# Fitting a nanobody to a patch of grease and charge

A surface that mixes oily side chains with charged ones sets a binder two tasks: cover the hydrocarbon, and leave no polar group buried without a partner. This site, on a zinicin-like metallopeptidase from Sediminivirga luteola, is such a mix, with leucines and glutamates on helices bordered by loops.

The target sequence: MNDARRLRRDRRGRGLRGPLLDSVHPAARRRELVFERNYAGQLRALRRRHPELEAVRFGLQRVPVFPAGEDLPLGRVLPASEASPAHIVLFRRPIETRAQDSRELPEIIGEVLRQQVALLLGIDEDEV

The starting binder, a 112-residue nanobody: EVQLVESGGGLVQAGGSLRLSCVASGITFSNAPLAWYRQPPGNERDWVATIVRTMLLYADSVKGRFTVSRDNAKNTLYLQMNSLEPEDTATYYCWDYSNKIWGQGTLVTVSS

Modelled complex:
Amino acid sequence: MNDARRLRRDRRGRGLRGPLLDSVHPAARRRELVFERNYAGQLRALRRRHPELEAVRFGLQRVPVFPAGEDLPLGRVLPASEASPAHIVLFRRPIETRAQDSRELPEIIGEVLRQQVALLLGIDEDEV
Amino acid sequence: EVQLVESGGGLVQAGGSLRLSCVASGITFSNAPLAWYRQPPGNERDWVATIVRTMLLYADSVKGRFTVSRDNAKNTLYLQMNSLEPEDTATYYCWDYSNKIWGQGTLVTVSS
């Protein structure tokens, strides 16, 4: 989850948290909000087509915590277990890097979501 | 040819229990992703439960009351329905995600 709560240095008080916690760069904060809006929209559309996803948690992280091997993943699937529900996480920065501009974000996010749902359900991506 | 045949539907009083079966033929059944859906009279089909390998997913409206399971030796998907309510009245269908095939359905009527 990407938001101002992840900033770790604020001990000054709530008044000083705003500008520093929102972003060092206002443009970076705007890009985060655009991504989040596109993610929510694409997820809502996917849930309408696949009602079983109501039982799946969806998350968003800036970057992967444990990069596996050579390539940074665009998302990750965690199947349900006794300890936790099924979970899909998208990684914002790798997805943003793939987009040539922000107009491509909805399409790329939708692609990544379909890939993760296909892995979760054990079906081909074109079946999602 | 792939076929799914549901059975076990019928009339049951509220609070009762019923077990539905879906027998599959012509597919590789083991670990196949399968689901139960239901269609209340005059309404669209609603998702009920999904099984993928050992992962089980349930709609909120049935969680805790319904249990999906499979018997690979019998090529059969089951839906155990407990604590039935009148709003569970519907035709119940099984769905095969890989082949995109529905069964013909089995009617469940829950009377108050």

Numbering runs sequentially along each chain, without an antibody scheme. Every structure and every effect on binding here is computed, not measured.

At the start, the nanobody's framework Trp47 lies against target Pro51, Glu52, Glu54 and Ala55. Its three binding loops, CDR1 to CDR3, supply most other contacts. Each mutant is built from the best design so far, called the reference, and compared with it. All swaps are in the binder.

## Leucine 34 to threonine, tyrosine 97 to lysine, serine 98 to asparagine

Relative to the starting design, this mutant is predicted to bind better. In CDR3, Tyr97 packed against and hydrogen-bonded to target Glu52. Lys97 forms a salt bridge with that glutamate and a hydrogen bond to target His50. Neither Thr34 in CDR1 nor Asn98 makes a lasting contact.

Elsewhere, binder Lys100 now pairs with target Glu127, and binder Arg53 bonds to the target's Leu120 backbone. Better charge matching is a plausible explanation, though no swap is tested alone. All three carry forward.

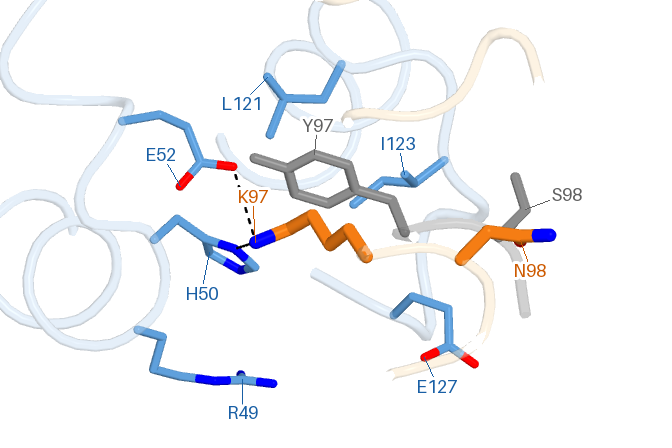
Tyrosine 97 to lysine and serine 98 to asparagine near target His50, Glu52 and Ile123, with old side chains gray, new ones orange and target residues blue. Dashes in these pictures mark polar contacts in a single prediction; the discussion ignores those that don't recur across predictions.

## Threonine 28 to aspartate, alanine 32 to glycine

These swaps are predicted to render the binder more potent. Neither CDR1 position touches the target steadily before or after, so contacts do not explain the gain. Both join the reference.

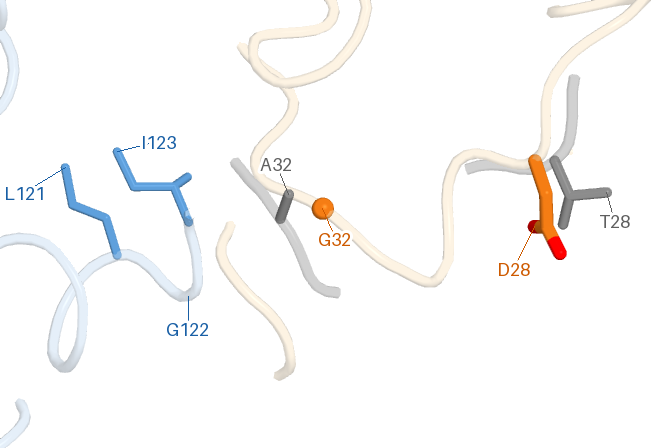
Threonine 28 to aspartate and alanine 32 to glycine, with target Leu121, Gly122 and Ile123.

## Threonine 50 to asparagine, valine 52 to aspartate, methionine 55 to tyrosine

After these CDR2 swaps, a large loss in affinity is expected. No reliable bound arrangement emerges. In the reference, Thr50 grazes target Glu52, Val52 rests on target Leu121, and Met55 lies against target Pro79, Ala80 and Leu120. Putting a carboxylate beside leucine could be costly, as could replacing a flexible chain with a rigid ring. The reference stands.

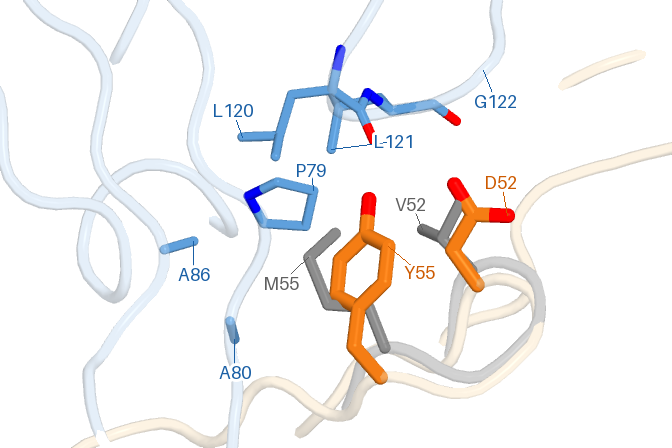
Methionine 55 to tyrosine and valine 52 to aspartate, laid onto the earlier design's pose beside target Pro79, Ala80, Leu120 and Leu121.

## Proline 33 to serine, methionine 55 to glutamine

With this pair, the modelled association seems to hold about level. Ser33 in CDR1 gives up proline's contact with target Ile123 and only brushes Leu121. Gln55 keeps methionine's packing partners and adds hydrogen bonds to the target backbone at Ala80 and Leu120. Similar in length to methionine, glutamine apparently fits the same space, though one swap may offset the other. Neither is kept.

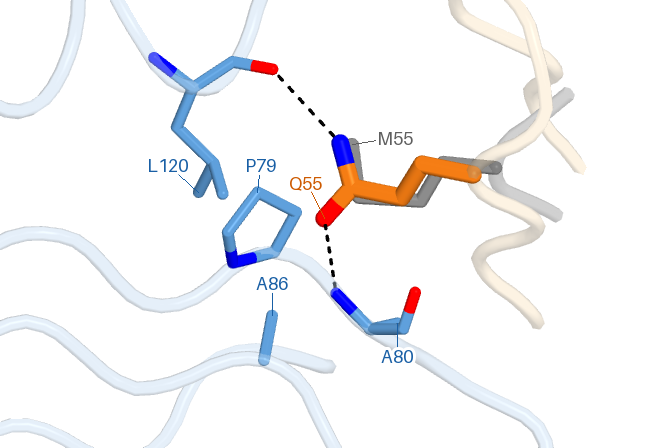
Methionine 55 to glutamine, with target Pro79, Ala80, Ala86 and Leu120.

## Valine 52 to glutamine, leucine 57 to phenylalanine, tyrosine 58 to aspartate

Built from the reference, this CDR2 mutant is predicted to be much the weaker binder. Yet Gln52 adds hydrogen bonds to the target's Leu121 and Gly122 backbone, and Phe57 extends leucine's contacts with target Glu52 and Ala55 to Val56, Leu120 and Leu121. Position 58 still just skims target Ala55, while binder Met55 loses target Ala80.

The richer contacts do not explain the drop, though Asp58 does bring negative charge toward an acidic helix. The swaps are discarded.

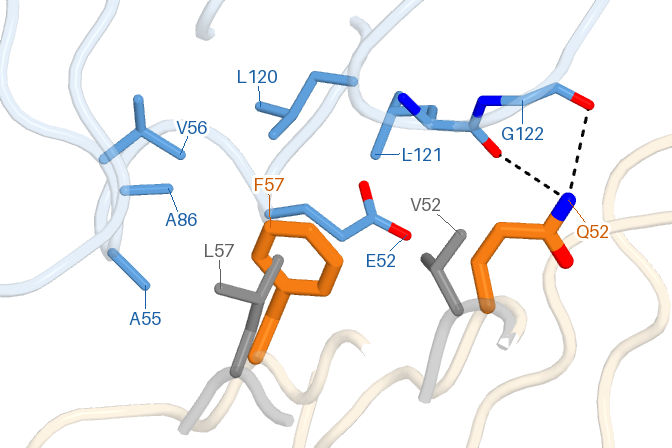
Leucine 57 to phenylalanine and valine 52 to glutamine, with target Glu52, Ala55, Leu120 and Leu121.

## Valine 52 to isoleucine, tyrosine 58 to proline, lysine 97 to glycine

The prediction places this mutant far below the reference, which stays. Its position on the target is uncertain. Glycine cannot supply Lys97's bonds to target His50 and Glu52, or the packing it now has against Ile123. Proline may also distort CDR2, so the modest enlargement at position 52 cannot be judged separately.

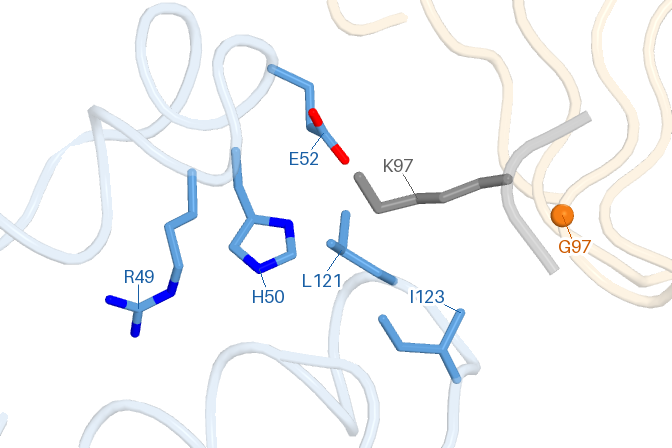
Lysine 97 to glycine, with target His50, Glu52 and Ile123.

## Valine 52 to phenylalanine, lysine 97 to phenylalanine

Relative to the reference, this mutant is expected to bind far worse. It finds no convincing placement and is dropped. Phe97 offers bulk but neither a charge for target Glu52 nor a hydrogen bond for His50. Phe52 may also crowd the spot where valine meets target Leu121.

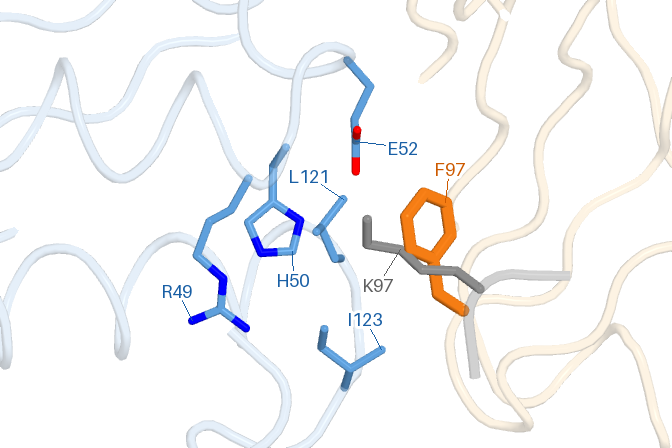
Lysine 97 to phenylalanine, with target His50, Glu52 and Ile123.

## Methionine 55 to asparagine, lysine 100 to glutamine

These swaps render the binder far less potent in the prediction. The complex is too uncertain for new contacts to be read. Asparagine is shorter than methionine or the glutamine tolerated earlier, and may fall short of target Pro79, Ala80 and Leu120. Neutral Gln100 in CDR3 cannot form a salt bridge with target Glu127. Either could matter, and neither is kept.

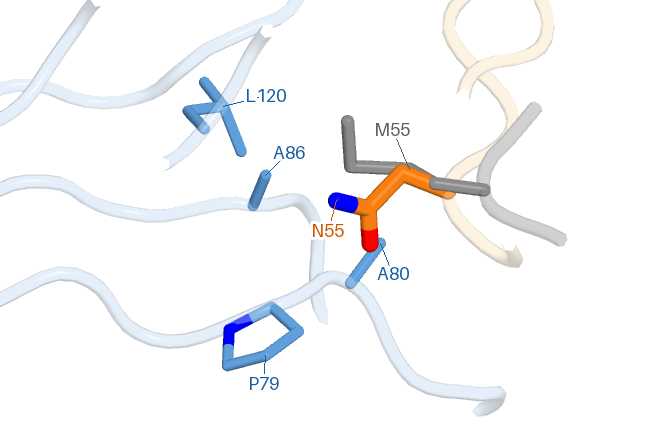
Methionine 55 to asparagine, with target Pro79, Ala80 and Leu120.

## Serine 30 to glycine, proline 33 to asparagine

After these CDR1 swaps, the binder is expected to gain affinity. Asn33 trades proline's packing on target Ile123 for a hydrogen bond to the Leu121 backbone. Position 30 has no lasting contact either way. Binder Asn98 now bonds to the target's Gly122 backbone, while binder Val52 eases away from Leu121.

Backbone groups where a helix gives way to a loop often lack partners, which may be why amide side chains suit this spot. This mutant becomes the reference.

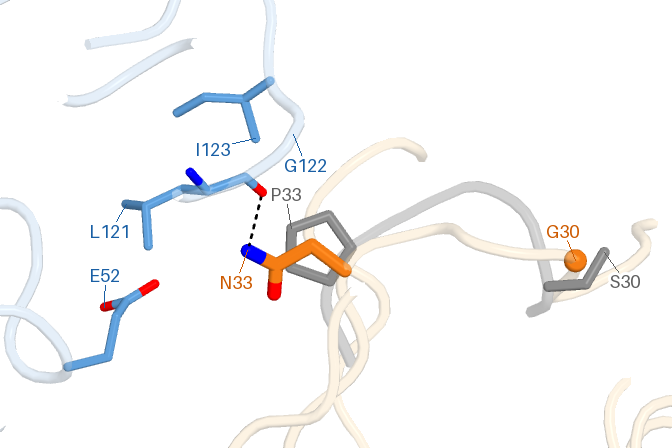
Proline 33 to asparagine and serine 30 to glycine, with target Leu121, Gly122 and Ile123.

## Threonine 50 to histidine, valine 52 to threonine

With these CDR2 swaps, the modelled association seems to deteriorate sharply. His50 now presses on target Glu52, and Thr52 packs against target Leu121 and bonds to its backbone. However, binder Asn33 loses its own bond there, and binder Arg53 shifts from the target backbone at Leu119 and Leu120 to Gly122. The new bonds appear to displace a better arrangement. The reference is unchanged.

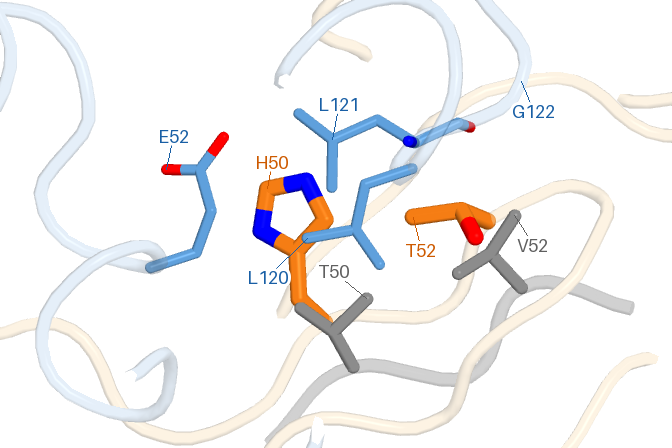
Valine 52 to threonine and threonine 50 to histidine, with target Glu52, Leu120, Leu121 and Gly122.

## Leucine 57 to aspartate, tyrosine 58 to lysine

This mutant is computed to be a far weaker binder than the reference. It has no dependable docking position and is set aside. Leu57 covered target Glu52 and Ala55, so aspartate would remove hydrocarbon and bring like charges together. That seems the likelier cause, since Tyr58 has little contact to lose.

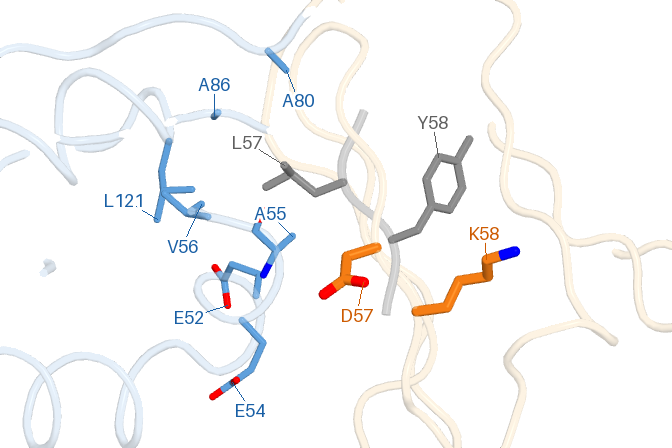
Leucine 57 to aspartate and tyrosine 58 to lysine, with target Glu52, Glu54 and Ala55.

## Asparagine 33 to lysine, lysine 97 to proline

The prediction puts this pair far below the reference. Pro97 has no stable contact, and Lys33 takes over the salt bridge to target Glu52 while abandoning the Leu121 backbone. Binder Arg53 also loses both backbone bonds. Supplying the charge from another loop apparently cannot make up for these losses, and the mutant is dropped.

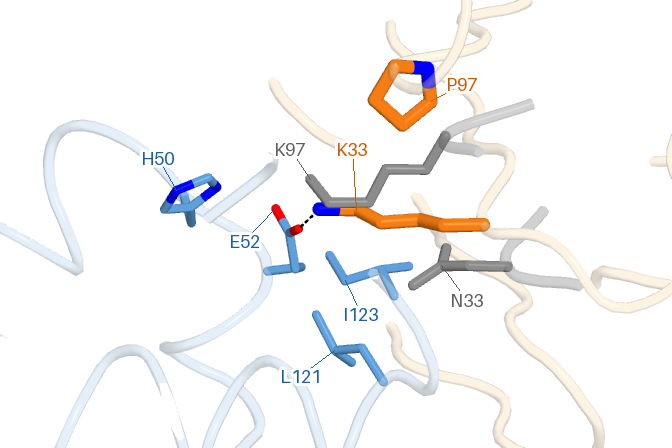
Asparagine 33 to lysine and lysine 97 to proline, with target His50, Glu52 and Leu121.

## Asparagine 33 to threonine, leucine 57 to methionine

Relative to the reference, this mutant is predicted to bind worse. Thr33 preserves the bond to the target's Leu121 backbone, and Met57 stays on target Glu52 but trades Ala55 for Leu121. Binder Thr50 gains a bond to that glutamate, while Arg53 loses its bond to target Leu120. Even conservative swaps may unsettle their neighbours, and these are not kept.

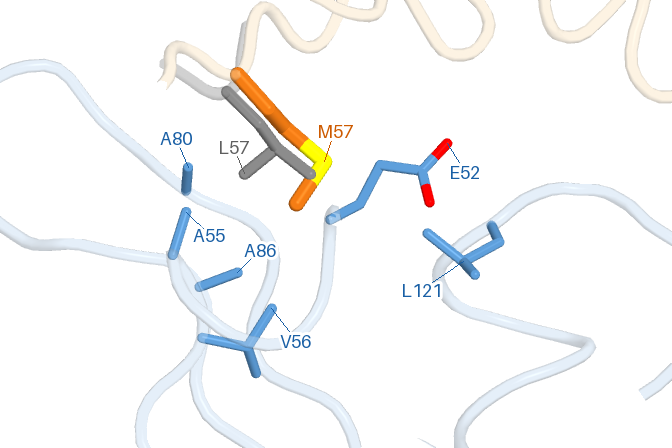
Leucine 57 to methionine, with target Glu52, Ala55 and Leu121.

## Valine 52 to leucine, methionine 55 to valine

These swaps are expected to render the binder less potent. Leu52 sits more closely on target Leu121, but the short Val55 retains only Leu120, leaving Pro79 and Ala80. Binder Arg53 again loses its Leu120 bond. Position 55 seems to need reach as well as oiliness. The reference stands.

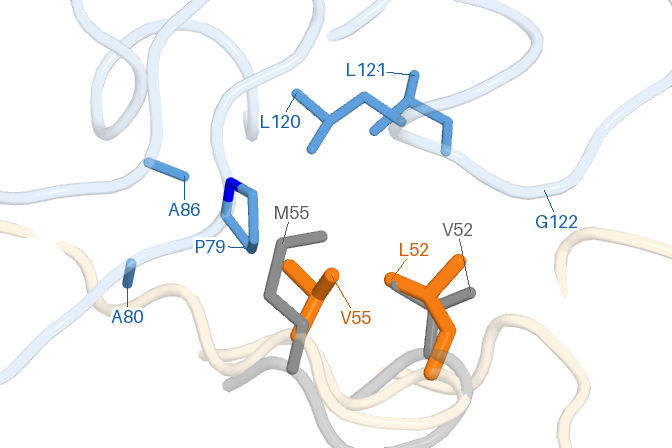
Methionine 55 to valine and valine 52 to leucine, with target Pro79, Ala80, Leu120 and Leu121.

## Asparagine 33 to arginine, arginine 53 to tyrosine, asparagine 98 to threonine

After these swaps, the predicted loss in affinity is large. No trustworthy complex forms. Together, the original residues hydrogen-bond to the target backbone from Leu119 through Gly122, one from each binding loop. Replacing them all probably dismantles that network, and none of the swaps carries forward.

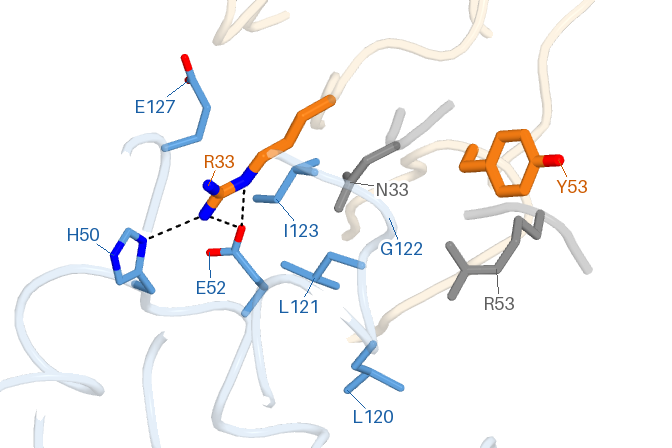
Asparagine 33 to arginine and arginine 53 to tyrosine, with target Leu120, Leu121 and Gly122.

## Valine 52 to alanine, arginine 53 to tyrosine, leucine 56 to aspartate

With these CDR2 swaps, the computed association seems to deteriorate badly. Ala52 does pack on target Leu121, but Tyr53 merely skirts Leu121 and Gly122, without arginine's bonds to Leu119 and Leu120. Asp56 loses leucine's faint contact with target Ala80. Arginine's several hydrogen-bond donors suit the carbonyls at a helix end, so its removal is a plausible cause. The reference stays.

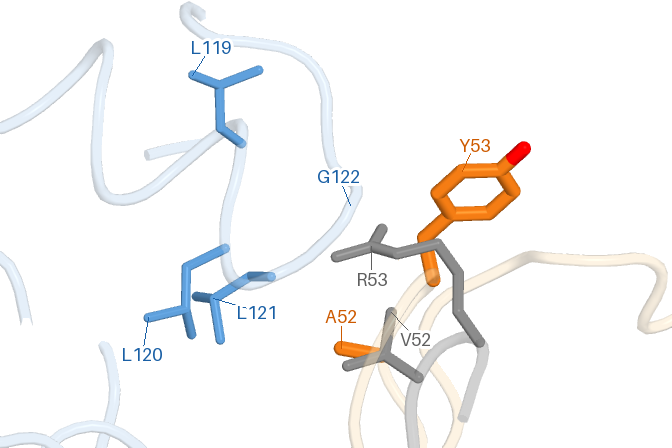
Arginine 53 to tyrosine and valine 52 to alanine, with target Leu119 through Gly122.

## Asparagine 33 to serine, threonine 34 to leucine

Against the reference, this CDR1 mutant is predicted to be the weaker binder. Ser33 keeps the bond to the target's Leu121 backbone, and the restored Leu34 makes no lasting contact. Binder Arg53 nevertheless loses both backbone bonds, and Leu57 leaves target Glu52 as Thr50 moves onto it. As with the Thr33 mutant, keeping one local bond seems insufficient when the surrounding ones slip. Neither swap is kept.

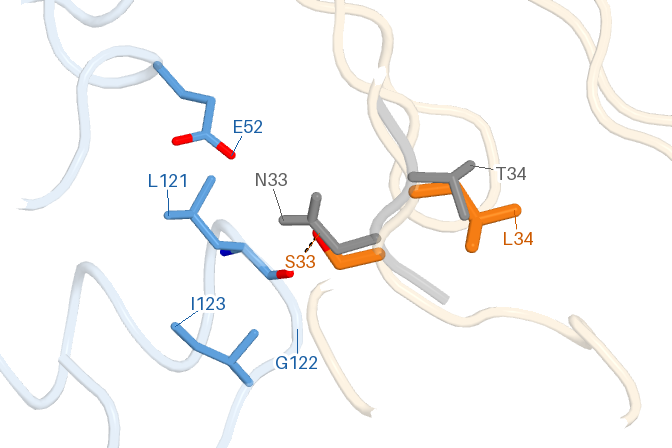
Asparagine 33 to serine and threonine 34 to leucine, with target Glu52, Leu121 and Gly122.

## What this target wants

The best design is the reference that gained Gly30 and Asn33, having already acquired Asp28, Gly32, Thr34, Lys97 and Asn98. It is predicted to bind far better than the start, with a confidently modelled interface.

Its sequence: EVQLVESGGGLVQAGGSLRLSCVASGIDFGNGNTAWYRQPPGNERDWVATIVRTMLLYADSVKGRFTVSRDNAKNTLYLQMNSLEPEDTATYYCWDKNNKIWGQGTLVTVSS

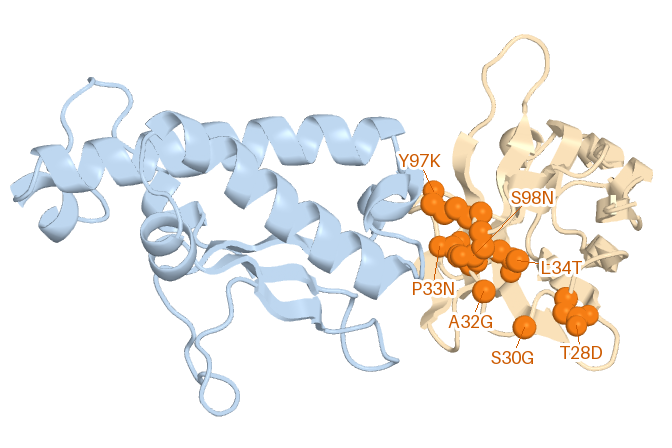
The final complex, with the target pale blue, the binder pale orange and side chains that differ from the start as orange spheres.

The predictions favor positive charges at binder positions 97 and 100, where lysines meet target Glu52 and Glu127. They also favor hydrogen-bonding side chains along the target backbone: Arg53 for Leu119 and Leu120, Asn33 for Leu121, and Asn98 for Gly122.

For packing, they favor Trp47 and Leu57 over the target helix bearing Glu52 and Ala55, and a long, flexible side chain at position 55 against Pro79, Ala80 and Leu120. Methionine serves there, and glutamine appears tolerated.

They disfavor removing the two lysines, shortening position 55, adding aspartates to CDR2, or disturbing Arg53's bonds. Every mutant replacing binder Val52 also fares worse, though like all the swaps here, those come in combinations that leave individual effects uncertain. Extra contacts alone are a poor guide when they cost the backbone hydrogen bonds already in place.